# Mutating a minibinder against a DUF1653 domain-containing protein

The target was a DUF1653 domain-containing protein from Eubacteriales.

Target sequence: MVRIPKANEVYKHFKGNLYQVMTVAEHSETGEELVIYQALYGEGKVYARPLADFCAVLDKGKYPDAAQEHRFELQEPEEMTLDPMVLEFLDADNCEDRLNILSALKHRITDDMINTMAVACDVEVPEGRIEDRYYSLKNCLLTKKKFEGSRLR

Starting minibinder sequence: SPEKLLVFIYDKKLTEEDPDEIEIVNIIESDNVEEILKEVKEFLEENDPEDLGIVVAPDSEELKEELEELKERVKELVEEIKEERKEENQ

Folding the sequences together gives this model.
């Protein structure tokens, strides 16, 4: 039994090119399942392969220098892996620790990091330049820190 | 968008740089089976169905009844057009 590719997953072909799965489809005459996928290069052409062939272990006798075990290998989306310091931010118990972590991230912070941290803090950070968004989040945390002390009394 | 049926059409005669890859030459999508069948029929009138492969998607519980209808009607349409071509060649 093979793992079924899912729509929007990205796979790397053993020759190096990237493809995105559109769906698994059924042949109207034969009932055979095919994976439908789009090249993430060139004109973005769309291709199909039988499901078993798409999921096949690569014939190392035919391709002895290939590094991959399978013809296509699933690539993990970068956004599914959180930065370790973003994880520390999420786990922090107070605004002071969150501010320290946020300041440490300044030089490499991304929109995705800001989005994740803003949701965790239940604050809204408007769209815009990354620097402006960073300071907007920081100011929200500074305000929360001020009132956090009042509540702990 | 959430609930669309898909038909992909490939040309059996196309032999490209990688013979293990099938190139899709037409993609038809709609939430309406009748619209898909109309477009499939129009494509098949301009292209010999013996030269084509047709695949249908997605296999989902939300569209299960529509997908089964699509599978059957595409199969029937392809056979009808193949039969018409046999009669024209007599």
């Amino acid at each position: 039994m093979v793992r079924i590719p899912k729509a929007n997953e990205v796979y790397k072909h053993f020759k190096g090119n990237l493809y995105q799965v559109m769906t698994v489809a059924e042949h109207s005459e034969t009932g055979e399942e095919l994976v439908i996928y789009q090249a993430l290069y060139g004109e973005g052409k769309v291709y199909a392969r039988p499901l078993a062939d798409f999921c096949a272990v690569l014939d190392k006798g035919k391709y002895p220098d290939a590094a991959q075990e399978h013809r296509f290998e699933l690539q993990e989306p970068e956004e599914m892996t959180l930065d370790p310091m973003v994880l520390e931010f999420l786990d922090a118990d107070n605004c002071e620790d969150r501010l320290n972590i946020l300041s440490a991230l300044k030089h490499r912070i991304t929109d995705d990091m800001i989005n994740t941290m803003a949701v965790a803090c239940d604050v809204e950070v408007p769209e815009g330049r990354i620097e402006d968004r960073y300071y907007s989040l920081k100011n929200c945390l500074l305000t929360k820190k001020k009132f956090e002390g009042s509540r702990l009394r | 968008s959430p609930e669309k049926l898909l038909v992909f059409i490939y040309d059996k005669k196309l032999t490209e740089e990688d013979p293990d890859e099938i190139e899709i030459v037409n993609i038809i999508e709609s939430d309406n089976v009748e619209e898909i069948l109309k477009e499939v029929k129009e494509f098949l009138e301009e292209n010999d169905p013996e030269d084509l492969g047709i695949v249908v998607a997605p296999d989902s519980e939300e569209l299960k009844e529509e997908l089964e209808e699509l599978k059957e009607r595409v199969k029937e349409l392809v056979e009808e057009i193949k039969e018409e071509r046999k009669e024209e060649n007599q």

All structures and effects on binding described here came from computation, not from experiment.

## Round 1: Ile22 to Leu

The binder's Ile22 sat in a loop, where it lay against the target's Ala48 and hydrogen-bonded to it, backbone to backbone. Changing it to Leu was predicted to improve binding, and the mutant became the best design so far.

Leu22 kept both interactions, while the binder's Val74 gained contact with the target's Ser28. Leucine branches farther from the backbone than isoleucine and may have fitted more comfortably, although the nearly unchanged contacts did not establish this.

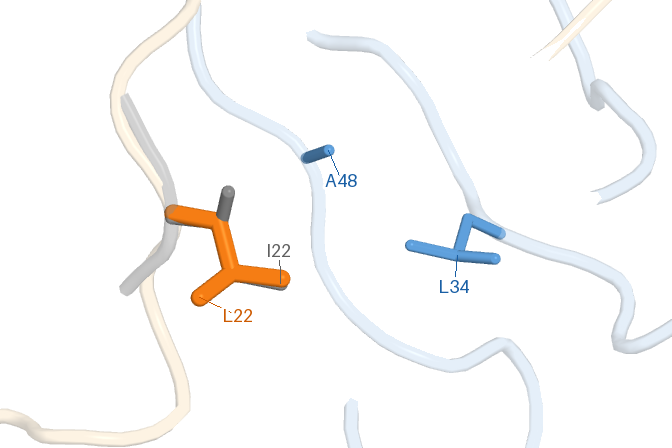
Ile22 to Leu beside the target's Leu34 and Ala48, with the old side chain in gray, the new one in orange and target residues in blue. Here and below, any dashes link polar atoms that lie close in one sampled model; the discussion ignores those that don't recur across predictions.

## Round 2: Ile27 to Tyr

Ile27, in the binder's second strand, only grazed the target's Val46. With Tyr in its place, binding was predicted to stay about the same, so Ile was retained.

The ring found no steady partner on the target. A larger side chain probably offered little at so marginal a contact.

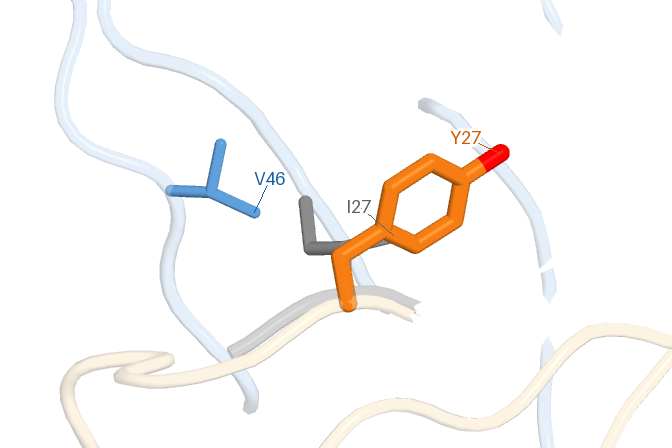
Ile27 to Tyr, shown with the target's Val46.

## Round 3: Glu23 to Leu

The binder's loop residue Glu23 formed a salt bridge with the target's Lys45 and rested against its Tyr47. Mutation to Leu made no appreciable difference to predicted binding and was not kept.

Leu23 packed against both target residues, and the binder's Glu16 picked up a salt bridge to Lys45 and a hydrogen bond to Tyr47. These interactions may have compensated for the lost charge pair.

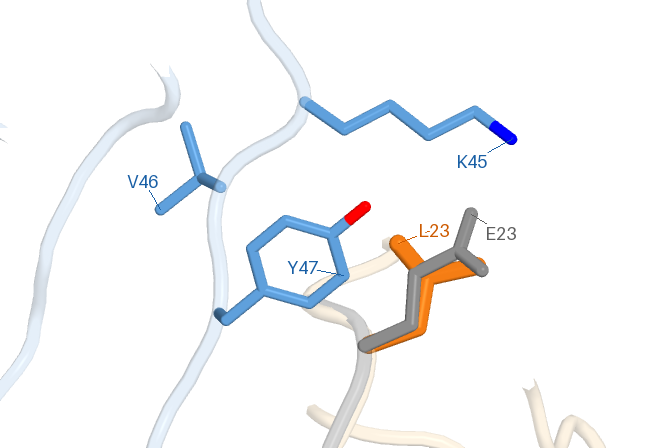
Glu23 to Leu, shown with the target's Lys45, Val46 and Tyr47.

## Round 4: Ile54 to Gly

In the binder's third strand, Ile54 used its backbone to hydrogen-bond with the target's Ser28. Replacing it with Gly was predicted to impair binding severely, and the mutation was discarded.

Gly54 made the same hydrogen bonds, so the contacts did not explain the loss. Isoleucine favors an extended strand, whereas glycine is flexible and has no side chain to pack. The mutation may therefore have weakened the structure that presented this backbone to the target.

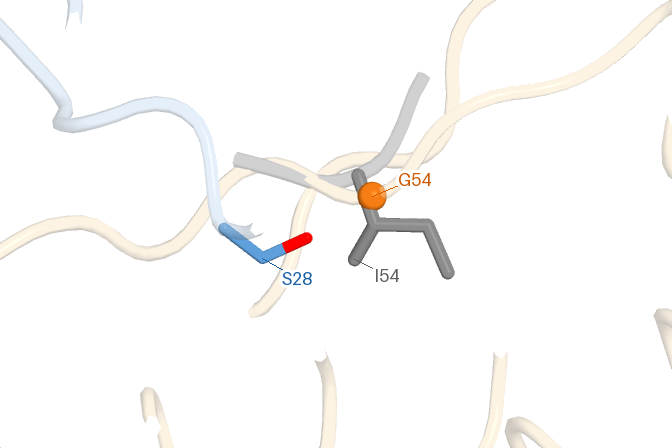
Ile54 to Gly, shown with the target's Ser28.

## Round 5: Lys75 to Leu

Lys75, on the binder's second helix, brushed the target's Ser28 and Glu29. Leu at this position was predicted to leave binding essentially unchanged, and Lys stayed.

Leu75 settled against the target's Glu29, but the binder's Val74 lost contact with Ser28. One small contact appeared to have been traded for another, and a charged glutamate was unlikely to reward a hydrophobic neighbor.

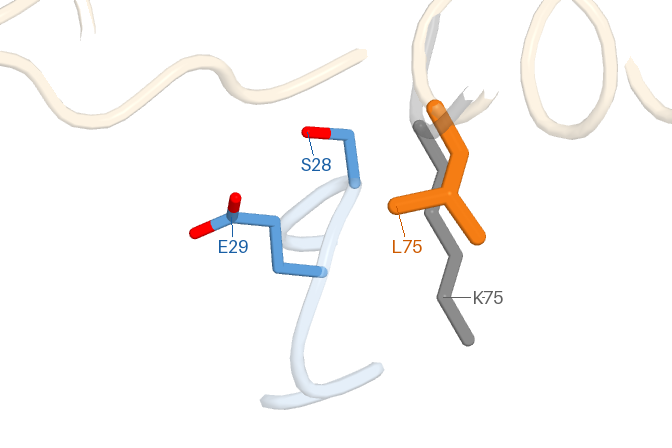
Lys75 to Leu, shown with the target's Ser28 and Glu29.

## Round 6: Ile24 to Val

The binder's loop residue Ile24 packed against the target's Val46 and Tyr47 and shared a backbone hydrogen bond with Val46. Shortening it to Val had little effect on predicted binding, so the best design so far stood.

Val24 preserved all these interactions. Elsewhere in the binder, Tyr10 gained contact with the target's Leu34 and Ala48, while Val55 lost contact with Leu34. Either branched hydrophobic side chain seemed adequate at position 24.

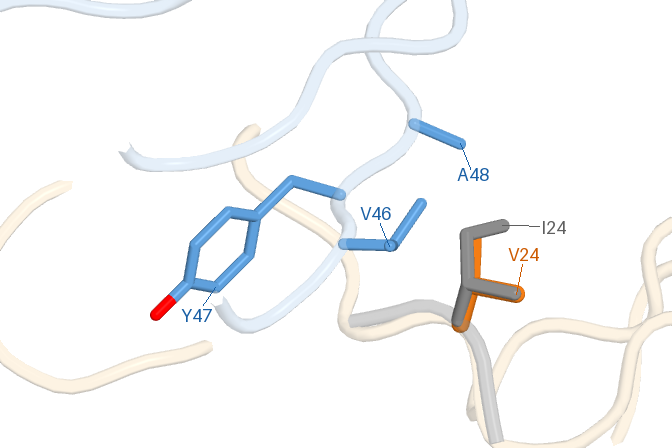
Ile24 to Val, with the old binder laid onto the new pose, beside the target's Val46, Tyr47 and Ala48.

## Round 7: Ile27 to Val

The binder's Ile27, with its faint contact to the target's Val46, was next changed to Val. Binding was predicted to be neither better nor worse, and the mutation was set aside.

Like Tyr before it, Val27 made no lasting contact with the target. Tolerance of both a larger and a smaller residue suggested that this position contributed little.

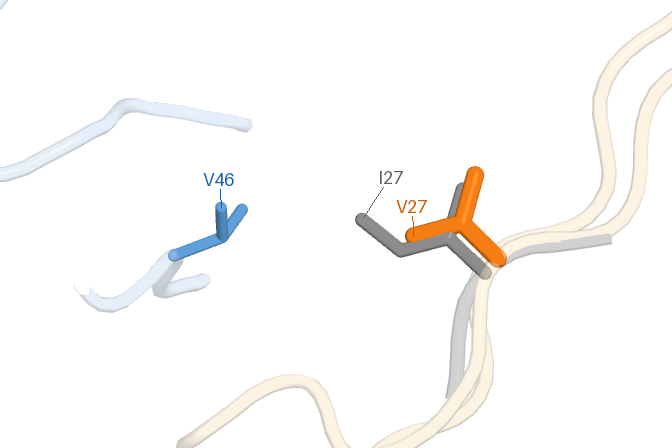
Ile27 to Val, shown with the target's Val46.

## Round 8: Lys82 to Glu

Lys82, on the binder's second helix, formed a salt bridge with the target's Glu29. Reversing its charge with Glu left predicted binding much as it was, and Lys was retained.

Glu82 had no stable target partner, although the binder's Val56 gained packing against the target's Glu26. Salt bridges exposed to water often contribute little net energy, which may have been the case here.

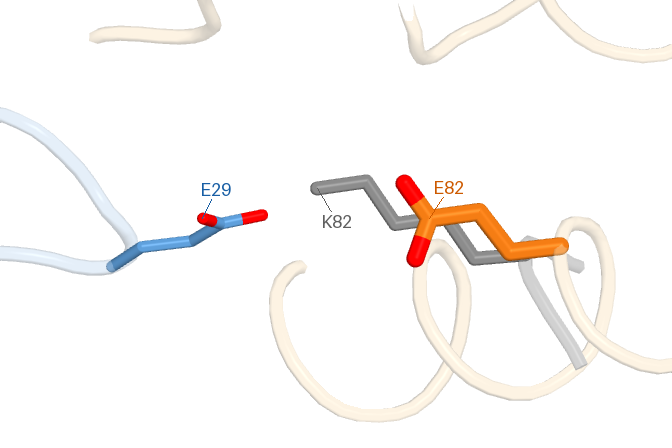
Lys82 to Glu, shown with the target's Glu29.

## Round 9: Phe8 to Asp

Phe8, in the binder's first strand, lay across the target's Met22, Thr23 and Ile36. Mutation to Asp was predicted to impair binding greatly and was rejected.

Asp8 retained only a glancing contact with Ile36. The target's patch was largely nonpolar, and a short, charged side chain probably could neither cover it nor shed water cheaply beside it.

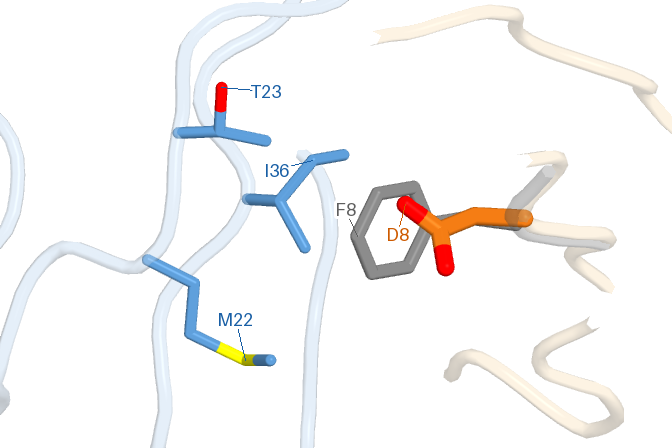
Phe8 to Asp, shown with the target's Met22, Thr23 and Ile36.

## Round 10: Phe8 to Ile

The same binder ring, which spanned the target's Met22, Thr23 and Ile36, was then replaced with Ile. This too was predicted to impair binding sharply, so Phe remained.

Ile8 packed against Ile36 but did not reach Met22 or Thr23. The binder also lost the hydrogen bond from Tyr10 to the target's His27 and the salt bridge from Glu21 to the target's Arg49. Together, Asp and Ile suggested that hydrophobicity alone was insufficient and that the patch needed the breadth and reach of the ring.

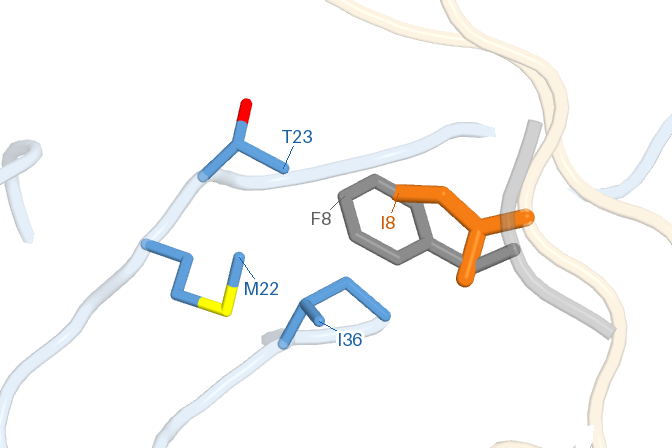
Phe8 to Ile, shown with the target's Met22, Thr23 and Ile36.

## Round 11: Ala57 to Asn

Ala57, in the binder's third strand, sat against the target's Ala25. Introducing Asn was predicted to impair binding, and Ala was kept.

Asn57 made only slight contact with Ala25, and the binder's Phe8 lost its packing on the target's Met22. Two alanines allow a close approach, so the larger, polar amide may have disturbed a snug fit.

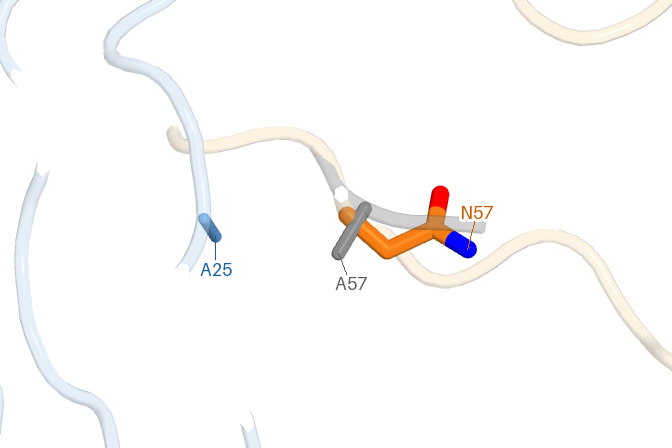
Ala57 to Asn, with the old binder laid onto the new pose, beside the target's Ala25.

## Round 12: Tyr10 to Trp

Tyr10, in the binder's first strand, both packed against and hydrogen-bonded to the target's His27. The change to Trp was predicted to impair binding and was not carried forward.

Trp10 touched His27 and the target's Leu34 but made no hydrogen bond, and the binder's Val55 lost contact with Leu34. The bulkier ring may have fitted less well, though its shape could not be separated from the missing bond as a cause.

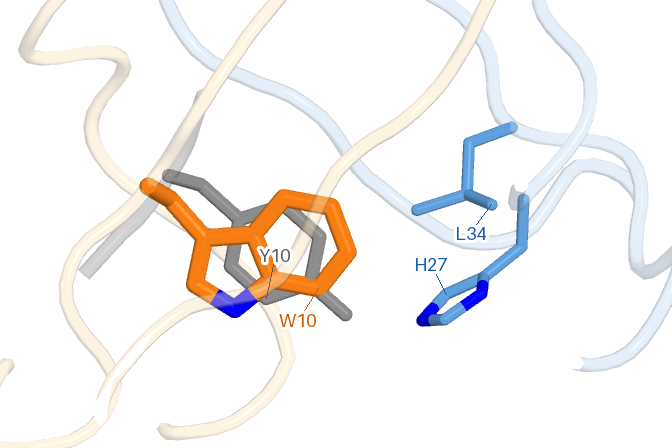
Tyr10 to Trp, shown with the target's His27 and Leu34.

## Round 13: Asp20 to Val

The binder's loop residue Asp20 touched the target's Asp53, bringing like charges together. Substituting Val produced no real change in predicted binding, so Asp stayed.

Val20 removed the charge pairing and packed against the target's Arg49 and Asp53. The repulsion may have been mild to begin with, or its relief may have been offset by placing a nonpolar group among charged ones.

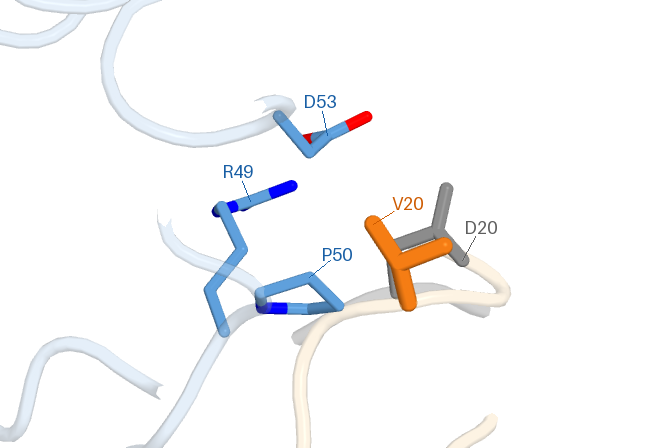
Asp20 to Val, shown with the target's Arg49, Pro50 and Asp53.

## Round 14: Leu22 to Tyr

The binder's Leu22, which packed on the target's Ala48 and bonded to its backbone, was changed to Tyr. The mutation was predicted to improve binding, making this the best design so far.

Tyr22 maintained both interactions, and the differences appeared elsewhere. The binder's Thr15 met the target's Tyr47, and its Asp18 hydrogen-bonded to the target's His13. The binder's Tyr10 gained contact with the target's Leu34 as Val55 lost it. Tyr10 also gave up its hydrogen bond to His27, so that bond did not appear essential. The broad ring at position 22 may have seated the loop better, but this remained an inference.

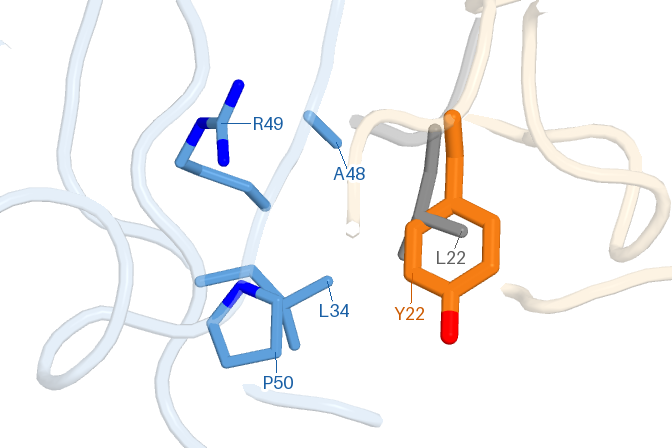
Leu22 to Tyr, with the old binder laid onto the new pose, beside the target's Leu34, Ala48, Arg49 and Pro50.

## Round 15: Tyr22 to Met

The binder's Tyr22, with its packing and backbone bond to the target's Ala48, was replaced with Met. Relative to Tyr, Met was predicted to impair binding, and it was dropped.

Met22 kept the backbone bond but no longer packed on Ala48, which the binder's Tyr10 touched instead. A slender, flexible chain probably covered this surface less effectively than a rigid ring.

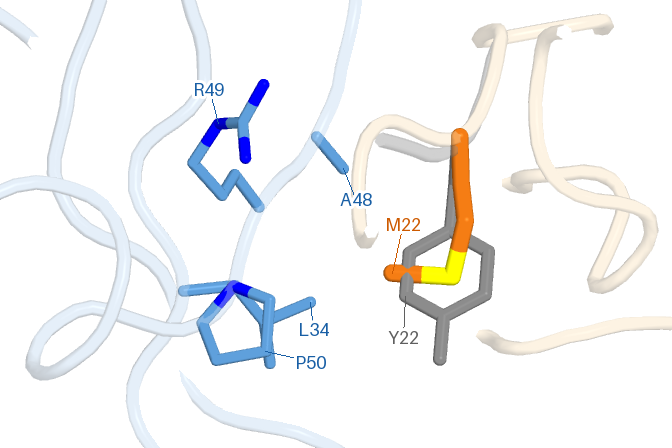
Tyr22 to Met, shown with the target's Leu34, Ala48, Arg49 and Pro50.

## The resulting design and the target's preferences

The best design overall came from round 14. Its only difference from the start was Ile22 to Tyr, reached by way of Leu, and this was predicted to improve binding greatly.

Final sequence: SPEKLLVFIYDKKLTEEDPDEYEIVNIIESDNVEEILKEVKEFLEENDPEDLGIVVAPDSEELKEELEELKERVKELVEEIKEERKEENQ

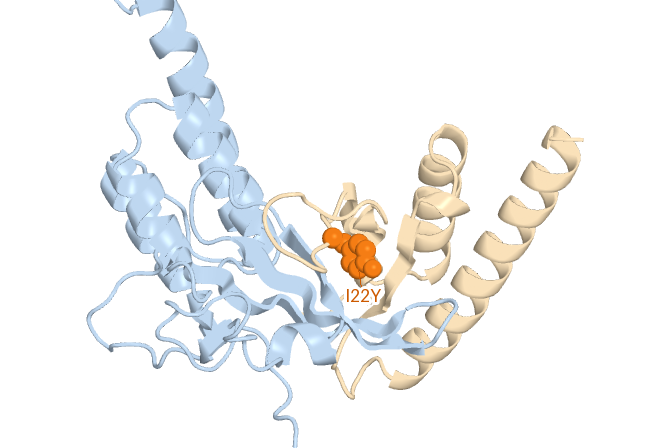
The whole final complex, with the target in pale blue, the binder in pale orange and the side chain that differs from the start as orange spheres.

The modelled interface rested on two stretches of backbone pairing: binder positions 22 and 24 with the target's Ala48 and Val46, and binder positions 54 and 56 with its Ser28 and Glu26.

Around that framework, the predictions favored Phe at binder position 8, covering the target's Met22, Thr23 and Ile36, and Tyr at position 22, against its Ala48. They also favored Tyr at position 10 beside the target's His27, strand-forming Ile at position 54 and small Ala at position 57 opposite the target's Ala25. Position 24 accepted Ile or Val, while the substitutions tried at positions 20, 23, 27, 75 and 82 mattered little, even when they altered charge.

The predictions argued against Asp or Ile at position 8 and Gly at position 54 most strongly, and also against Trp at 10, Met at 22 and Asn at 57. Overall, they favored well-fitted side chains around a firm, paired backbone, with little to gain from the charge changes tried.